# Antibody Fv design against a clostridial HicA toxin

The target was a type II toxin-antitoxin system HicA family toxin from Clostridia.

Target sequence: MGEKLPVISGKDLVKFFLKNGCELKRVKGSHHVILSKFNNQIFVVPVHSNEKIDRGLLKAIIKQSGLDMDQFIDMIKV

Starting Fv (heavy chain H: and light chain L:, each numbered sequentially): VH: EVQLQQSGPELVKPGASVKISCKASGYTFTEDIMNWVKQSPEKSLEWIGEMDPETGKATYNQNFKAKATLTVDQSSSTAYMQLKSLTSEDSAVYYCAREPFDLSAPSYGIMGVWGTGTTVTVSS VL: DIQMTQSPASLSASVGATVTITCRTSENINKVLAWYQQRQGKSPQLLVYAASRLADGVPSRFSGSGSGTQYSLKINSLQSEDVARYYCQHPWSSPFTFGGGTQLEIK

Predicted starting complex, target first:
Amino acid sequence: MGEKLPVISGKDLVKFFLKNGCELKRVKGSHHVILSKFNNQIFVVPVHSNEKIDRGLLKAIIKQSGLDMDQFIDMIKV
Amino acid sequence: EVQLQQSGPELVKPGASVKISCKASGYTFTEDIMNWVKQSPEKSLEWIGEMDPETGKATYNQNFKAKATLTVDQSSSTAYMQLKSLTSEDSAVYYCAREPFDLSAPSYGIMGVWGTGTTVTVSS
Amino acid sequence: DIQMTQSPASLSASVGATVTITCRTSENINKVLAWYQQRQGKSPQLLVYAASRLADGVPSRFSGSGSGTQYSLKINSLQSEDVARYYCQHPWSSPFTFGGGTQLEIK
């Protein structure tokens, strides 16, 4: 799992979710609040310019979005 | 203790502008969102907009885009709302309201603490 | 915009009674709903958020419930200090909108 996990910025992660049918609800500072189409739950992606998201935080965000890691890896196009 | 102290009442003529202040204390001003709400004499409530003090970005209710301008001064922990081209329909009590930002709850947009209110009376 | 239909517009009840105020929404807001209390001459105060969670310091005789497009605020064992105007509000999407309010009186 770890060897397959992409390195991605918060900015690109938000783009990924929006491209895949999720809805941006609000932005507060660096925090982008997204409604997931996968589980109908709200979750947050931090966006700090082009900084890459920490590995542990990325795993948590993907879980909160309702995707499993294999789904995410298959869906993302770097 | 979280407090939002607003400026005092305004009695103004039609066509004038007013600027209402909302001084925050008891929390870190930039960590939360500041909302503004109009309460008419008929007691209806309308959301005017929100201000993110961290970025200076405002989002407005479409009905207030031409009426209201939201700003902040981070150094004094003060939010401002300017209302322009006042008419009698703008006579109301105006509130600022703090929205705590909580990543773990779906109920963002909750106005947990309201300011003291500023009465604006527009008369000829 | 999401329409918020609050009812009744006014109600009067005796101390000790149970009262219910309702709020219907024009679309599903996923329990993202708050209730506010405003006593005469005072600023509004948060009572309930997320449809059913009590704000800090709010007496347990207040309760919120509902889902989808239908929500309620219930006050058990009505007290004289509960005389106020009550509003529902959604922050589900922009613009945030409020119900028309309910004036509660003691008879």

All structures and binding effects described here are model predictions, and experiments might show something different.

## Step 1. H:E54Y

H:E54, in CDR-H2, formed a salt bridge with K28 of the target (target residues carry no prefix) and was replaced with tyrosine. Predicted binding was weaker, and the starting design remained the running best. The variant could not be placed reliably on the target, so its contacts were unknown. Tyrosine has no negative charge to offer the lysine, which probably accounted for the loss.

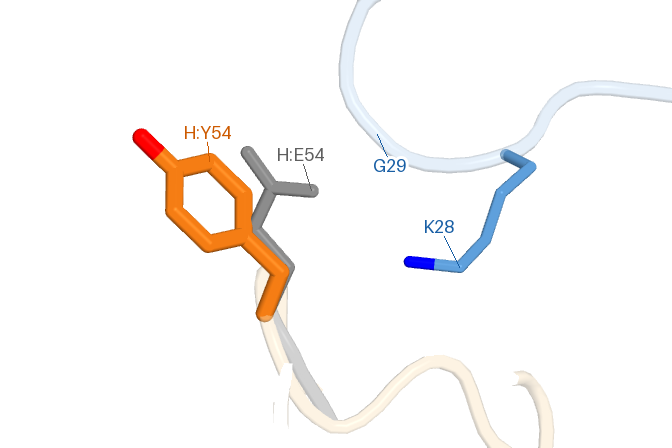
H:E54Y overlaid on the earlier design's pose near target K28 and G29, with the old side chain in gray, the new one in orange and target residues in blue. Throughout, dashed lines are the polar contacts of just the one model drawn; the text goes by what most predictions agree on, which may be fewer bonds.

## Step 2. H:E50H

Histidine was substituted for H:E50, a CDR-H2 residue that made a salt bridge with target R26. The replacement was predicted to be neutral and was not carried forward. H:H50 kept no consistent contact with the target, which suggested that the original salt bridge contributed little on balance. R26 had another acidic partner in H:E99 of CDR-H3, and this may have been sufficient.

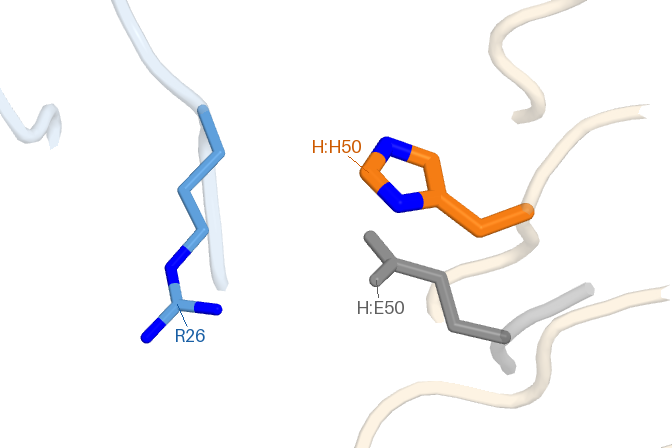
H:E50H beside target R26.

## Step 3. H:E54R

The glutamate at H:54, which paired with target K28, was changed to arginine. Predicted affinity decreased, and the running best stood. No dependable binding geometry emerged. Arginine would bring a positive charge close to the lysine, but neutral tyrosine had also been unfavorable, so loss of the carboxylate was the simplest explanation for both results.

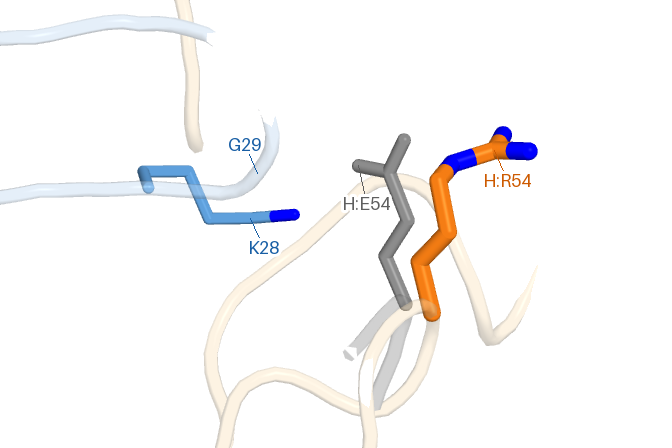
H:E54R overlaid on the earlier design's pose, with target K28 and G29.

## Step 4. H:D52I

H:D52 in CDR-H2 lay against target K28, formed a salt bridge with it and hydrogen-bonded to the backbone of G29 in the adjoining loop. With isoleucine in its place, the Fv was expected to be a weaker binder, and the variant was set aside. Its position on the target was uncertain. Isoleucine is similar in length to aspartate, but its hydrocarbon side chain can supply neither the charge pairing nor the hydrogen bond, and it probably left these target groups poorly satisfied.

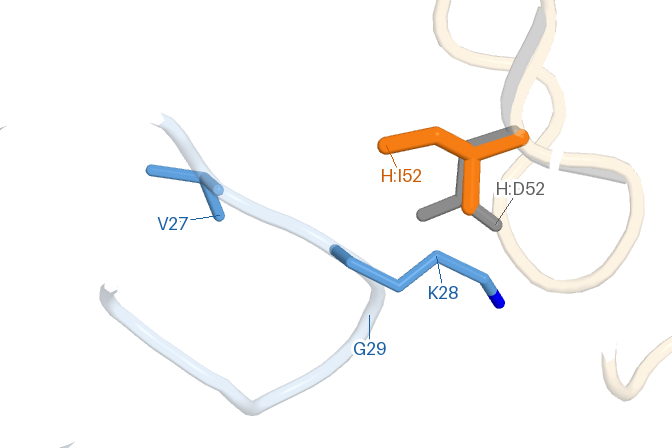
H:D52I overlaid on the earlier design's pose, with target V27, K28 and G29.

## Step 5. H:F101K

Lysine was introduced at H:F101, whose ring projected from CDR-H3 onto target K28, H31 and V33. This replacement was predicted to be deleterious and was not retained. The modelled complex was too uncertain for new contacts to be assigned. A flexible, charged side chain was likely a poor substitute for a flat nonpolar ring on this surface, and it may also have been repelled by K28.

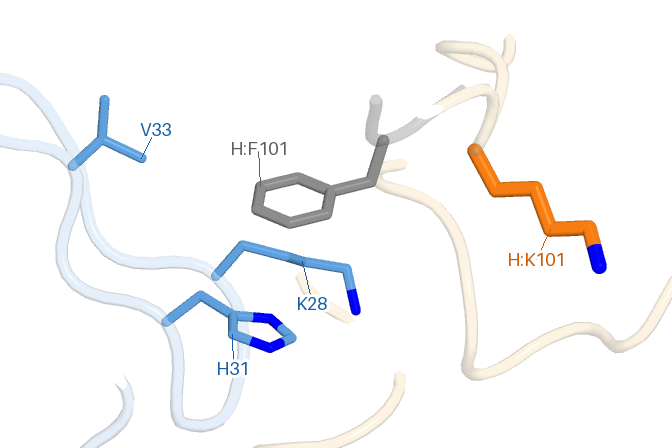
H:F101K overlaid on the earlier design's pose, with target K28, H31 and V33.

## Step 6. H:D52Y

Tyrosine replaced H:D52, the aspartate that engaged the side chain of target K28 and the backbone of G29. The change was expected to reduce affinity, leaving the running best as it was. No trustworthy pose was obtained. Although tyrosine can form hydrogen bonds, it is uncharged and holds its hydroxyl much farther from the main chain, so it probably could not reproduce the aspartate's close polar contacts.

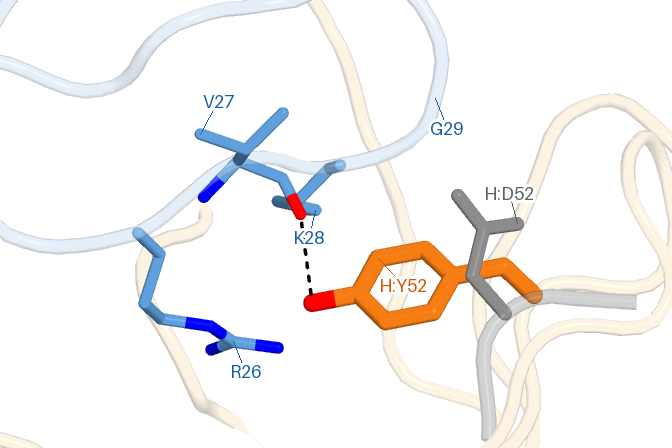
H:D52Y with target R26, V27, K28 and G29.

## Step 7. H:F101K and H:Y108Q

Two aromatic residues of CDR-H3 were replaced together. H:F101, which covered target K28, H31 and V33, became lysine, and H:Y108, which rested on target I42, became glutamine. Predicted binding was weaker, and neither replacement was kept. The variant had no well-defined placement. Glutamine would offer I42 less nonpolar surface, but H:F101K had been unfavorable alone, so the effect of H:Y108Q could not be separated.

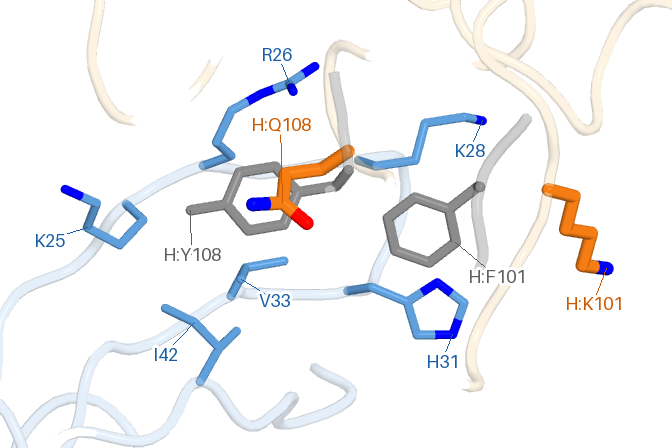
H:F101K and H:Y108Q overlaid on the earlier design's pose, with target K25, R26, K28, H31, V33 and I42.

## Step 8. H:I33L and H:D52E

H:I33 in CDR-H1, which leaned against target K28, was changed to leucine, while H:D52, the partner of K28 and the G29 backbone, was changed to glutamate. The double variant was expected to be a weaker binder and was dropped. Its contacts could not be established. Both replacements preserved chemical character while altering shape, which suggested a tight fit around K28, although this step alone did not show which one mattered.

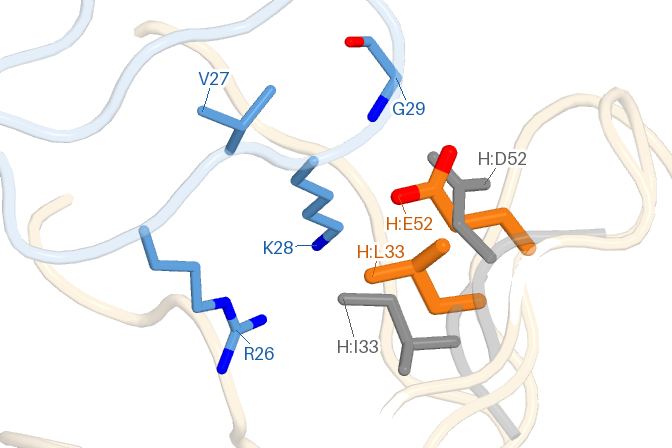
H:I33L and H:D52E with target R26, V27, K28 and G29.

## Step 9. H:D52E

Glutamate was next placed at H:52 alone, where aspartate had linked target K28 and the G29 backbone. Predicted affinity decreased, and the starting design was still the running best. The pose was again unreliable. Because the charge was preserved, the extra methylene group probably moved the carboxylate out of position to serve both partners. This replacement could have explained step 8 by itself, leaving the effect of H:I33L unresolved.

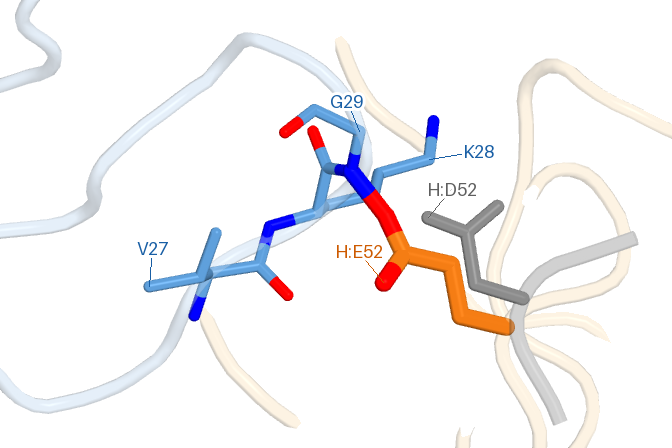
H:D52E with target V27, K28 and G29.

## Step 10. H:D32Q and H:D52N

H:D32 in CDR-H1, which only grazed target K28, became glutamine, and H:D52, with its salt bridge to K28 and hydrogen bond to G29, became asparagine. The pair was predicted to be deleterious and was not adopted. No clear binding mode was found. Asparagine retains the size of aspartate without its charge, so weakened attraction to K28 was a plausible cause, but either replacement could have contributed.

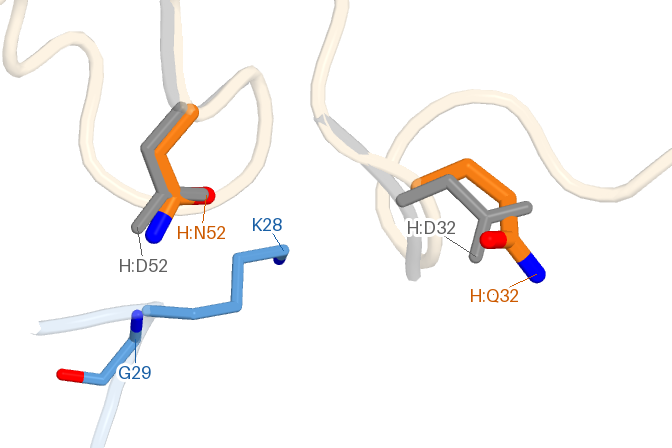
H:D32Q and H:D52N overlaid on the earlier design's pose, with target K28 and G29.

## Step 11. H:I33F and L:S93T

Phenylalanine replaced H:I33, which contacted target K28, and threonine replaced L:S93, a CDR-L3 residue in marginal contact with target K25. Together they were expected to enhance affinity, and the variant became the running best. H:F33 lay against both R26 and K28, L:T93 lightly brushed E23 and K25, and H:E54 gained a contact with G29. The broad ring may have covered the long aliphatic portions of the arginine and lysine better than isoleucine did. Neither replacement was tested alone, however, so the gain belonged to the pair.

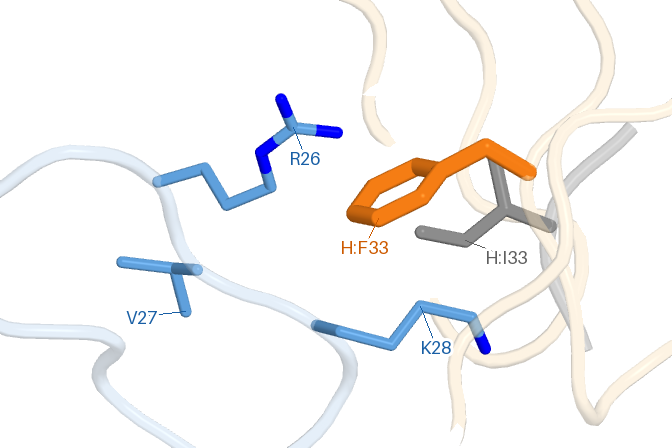
H:I33F with target R26, V27 and K28.

## Step 12. H:D52S

In the new running best, H:D52 still held target K28 and the G29 backbone, and it was replaced with serine. Predicted binding was much weaker, so the aspartate stayed. The variant could not be positioned with confidence. Serine is small and polar, but it probably lacked both the reach and the charge to maintain these interactions, consistent with a need for a precisely placed carboxylate.

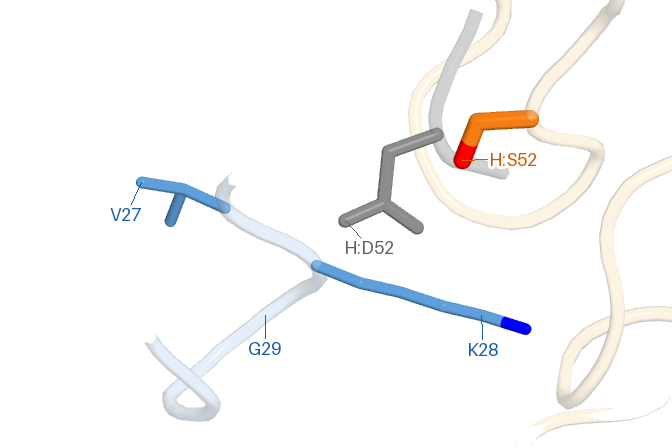
H:D52S with target V27, K28 and G29.

## Step 13. H:E50S

H:E50, still in a salt bridge with target R26, was shortened to serine. Predicted affinity increased, and this design took over as the running best. H:S50 made only slight contact with R26, while H:F33 gained a contact with V27. As with histidine in step 2, the salt bridge appeared dispensable. The smaller serine may additionally have left room for H:F33 to settle against the target strand, although histidine had been tested only before that phenylalanine was present.

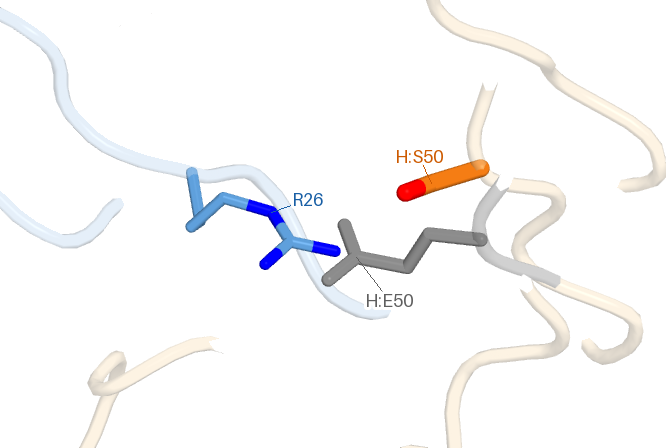
H:E50S beside target R26.

## Step 14. H:D52N and H:S107K

Asparagine was substituted for H:D52, the partner of target K28 and G29, and lysine for H:S107, a CDR-H3 residue that skimmed target I42. This variant was expected to be a far weaker binder, and both replacements were discarded. It yielded no reliable pose. Loss of the charge at H:52 fitted the earlier results there, but an added lysine might also have been unfavorable near a nonpolar residue on an already basic site, and the two effects were not separated.

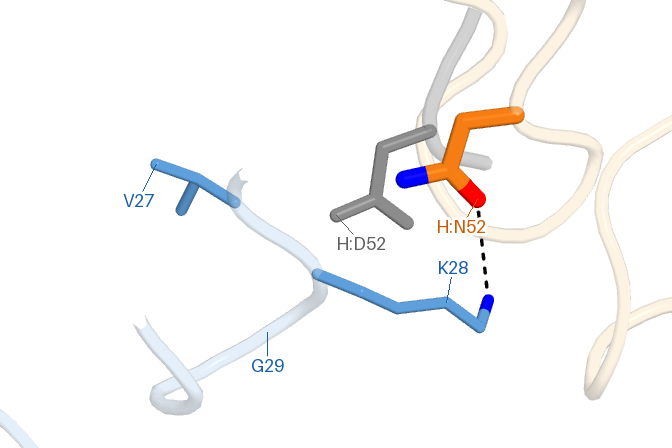
H:D52N with target V27, K28 and G29.

## Step 15. H:L103V

H:L103 in CDR-H3, which contacted target H31 in the running best, was replaced with valine. The replacement was predicted to be beneficial and was carried forward. H:V103 kept the contact with H31, while H:F33 lost its contact with V27. These changes did not explain the gain. A shorter, beta-branched side chain may simply have suited the loop's conformation better.

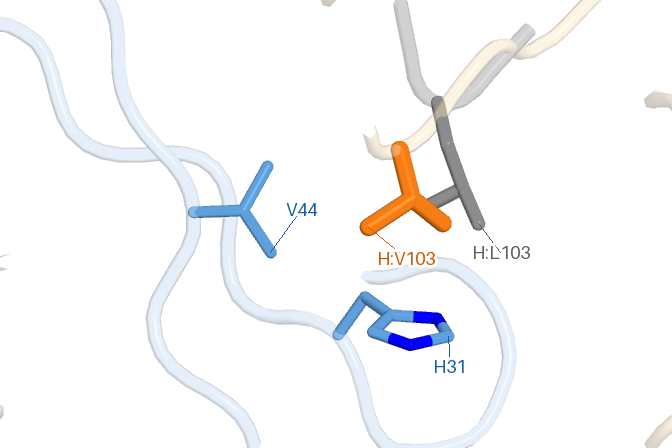
H:L103V with target H31 and V44.

## Final design

The best design overall carried H:I33F, H:E50S, H:L103V and L:S93T. It was expected to be a much stronger binder than the starting Fv, and its interface was modelled with confidence.

Final Fv: VH: EVQLQQSGPELVKPGASVKISCKASGYTFTEDFMNWVKQSPEKSLEWIGSMDPETGKATYNQNFKAKATLTVDQSSSTAYMQLKSLTSEDSAVYYCAREPFDVSAPSYGIMGVWGTGTTVTVSS VL: DIQMTQSPASLSASVGATVTITCRTSENINKVLAWYQQRQGKSPQLLVYAASRLADGVPSRFSGSGSGTQYSLKINSLQSEDVARYYCQHPWTSPFTFGGGTQLEIK

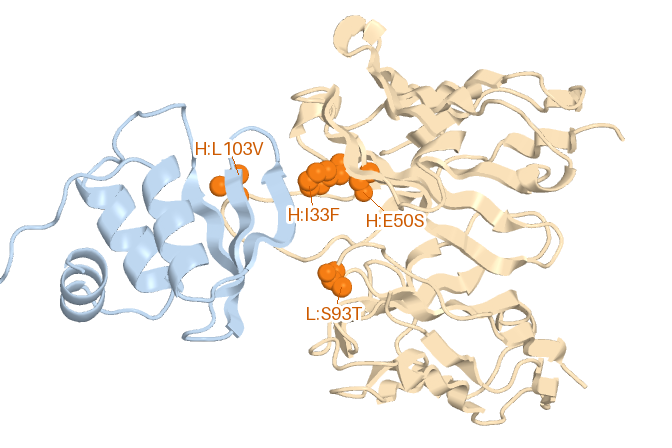
The whole final complex, with the target in pale blue, the binder in pale orange and side chains that differ from the start as orange spheres.

## What the predictions favored at this site

The predictions favored a binder that surrounded target K28 with both acidic and aromatic side chains. H:D52 and H:E54 paired with its charge, H:F33 and H:F101 lay against it, and H:T30 added a backbone hydrogen bond. Aspartate at H:52, which also bonded to the G29 backbone, was preferred to every alternative tried, including glutamate. Target R26 was served by the carboxylate of H:E99 and the ring of H:F33, with a small serine preferred to a further acid at H:50.

The rest of the interface was largely nonpolar. H:F101 covered H31 and V33, a compact H:V103 met H31, H:P106 contacted I42 and V44, H:Y108 rested on I42, and H:T55 touched G29. L:W92 lay against L35 and made a backbone hydrogen bond with K25. Several of these residues, including H:E99, H:P106 and L:W92, were never varied, so their roles rested on modelled contacts alone.

The predictions argued against changing the length or charge of H:D52, removing the acid at H:54, or placing a positive side chain near K28 at H:54 or H:101.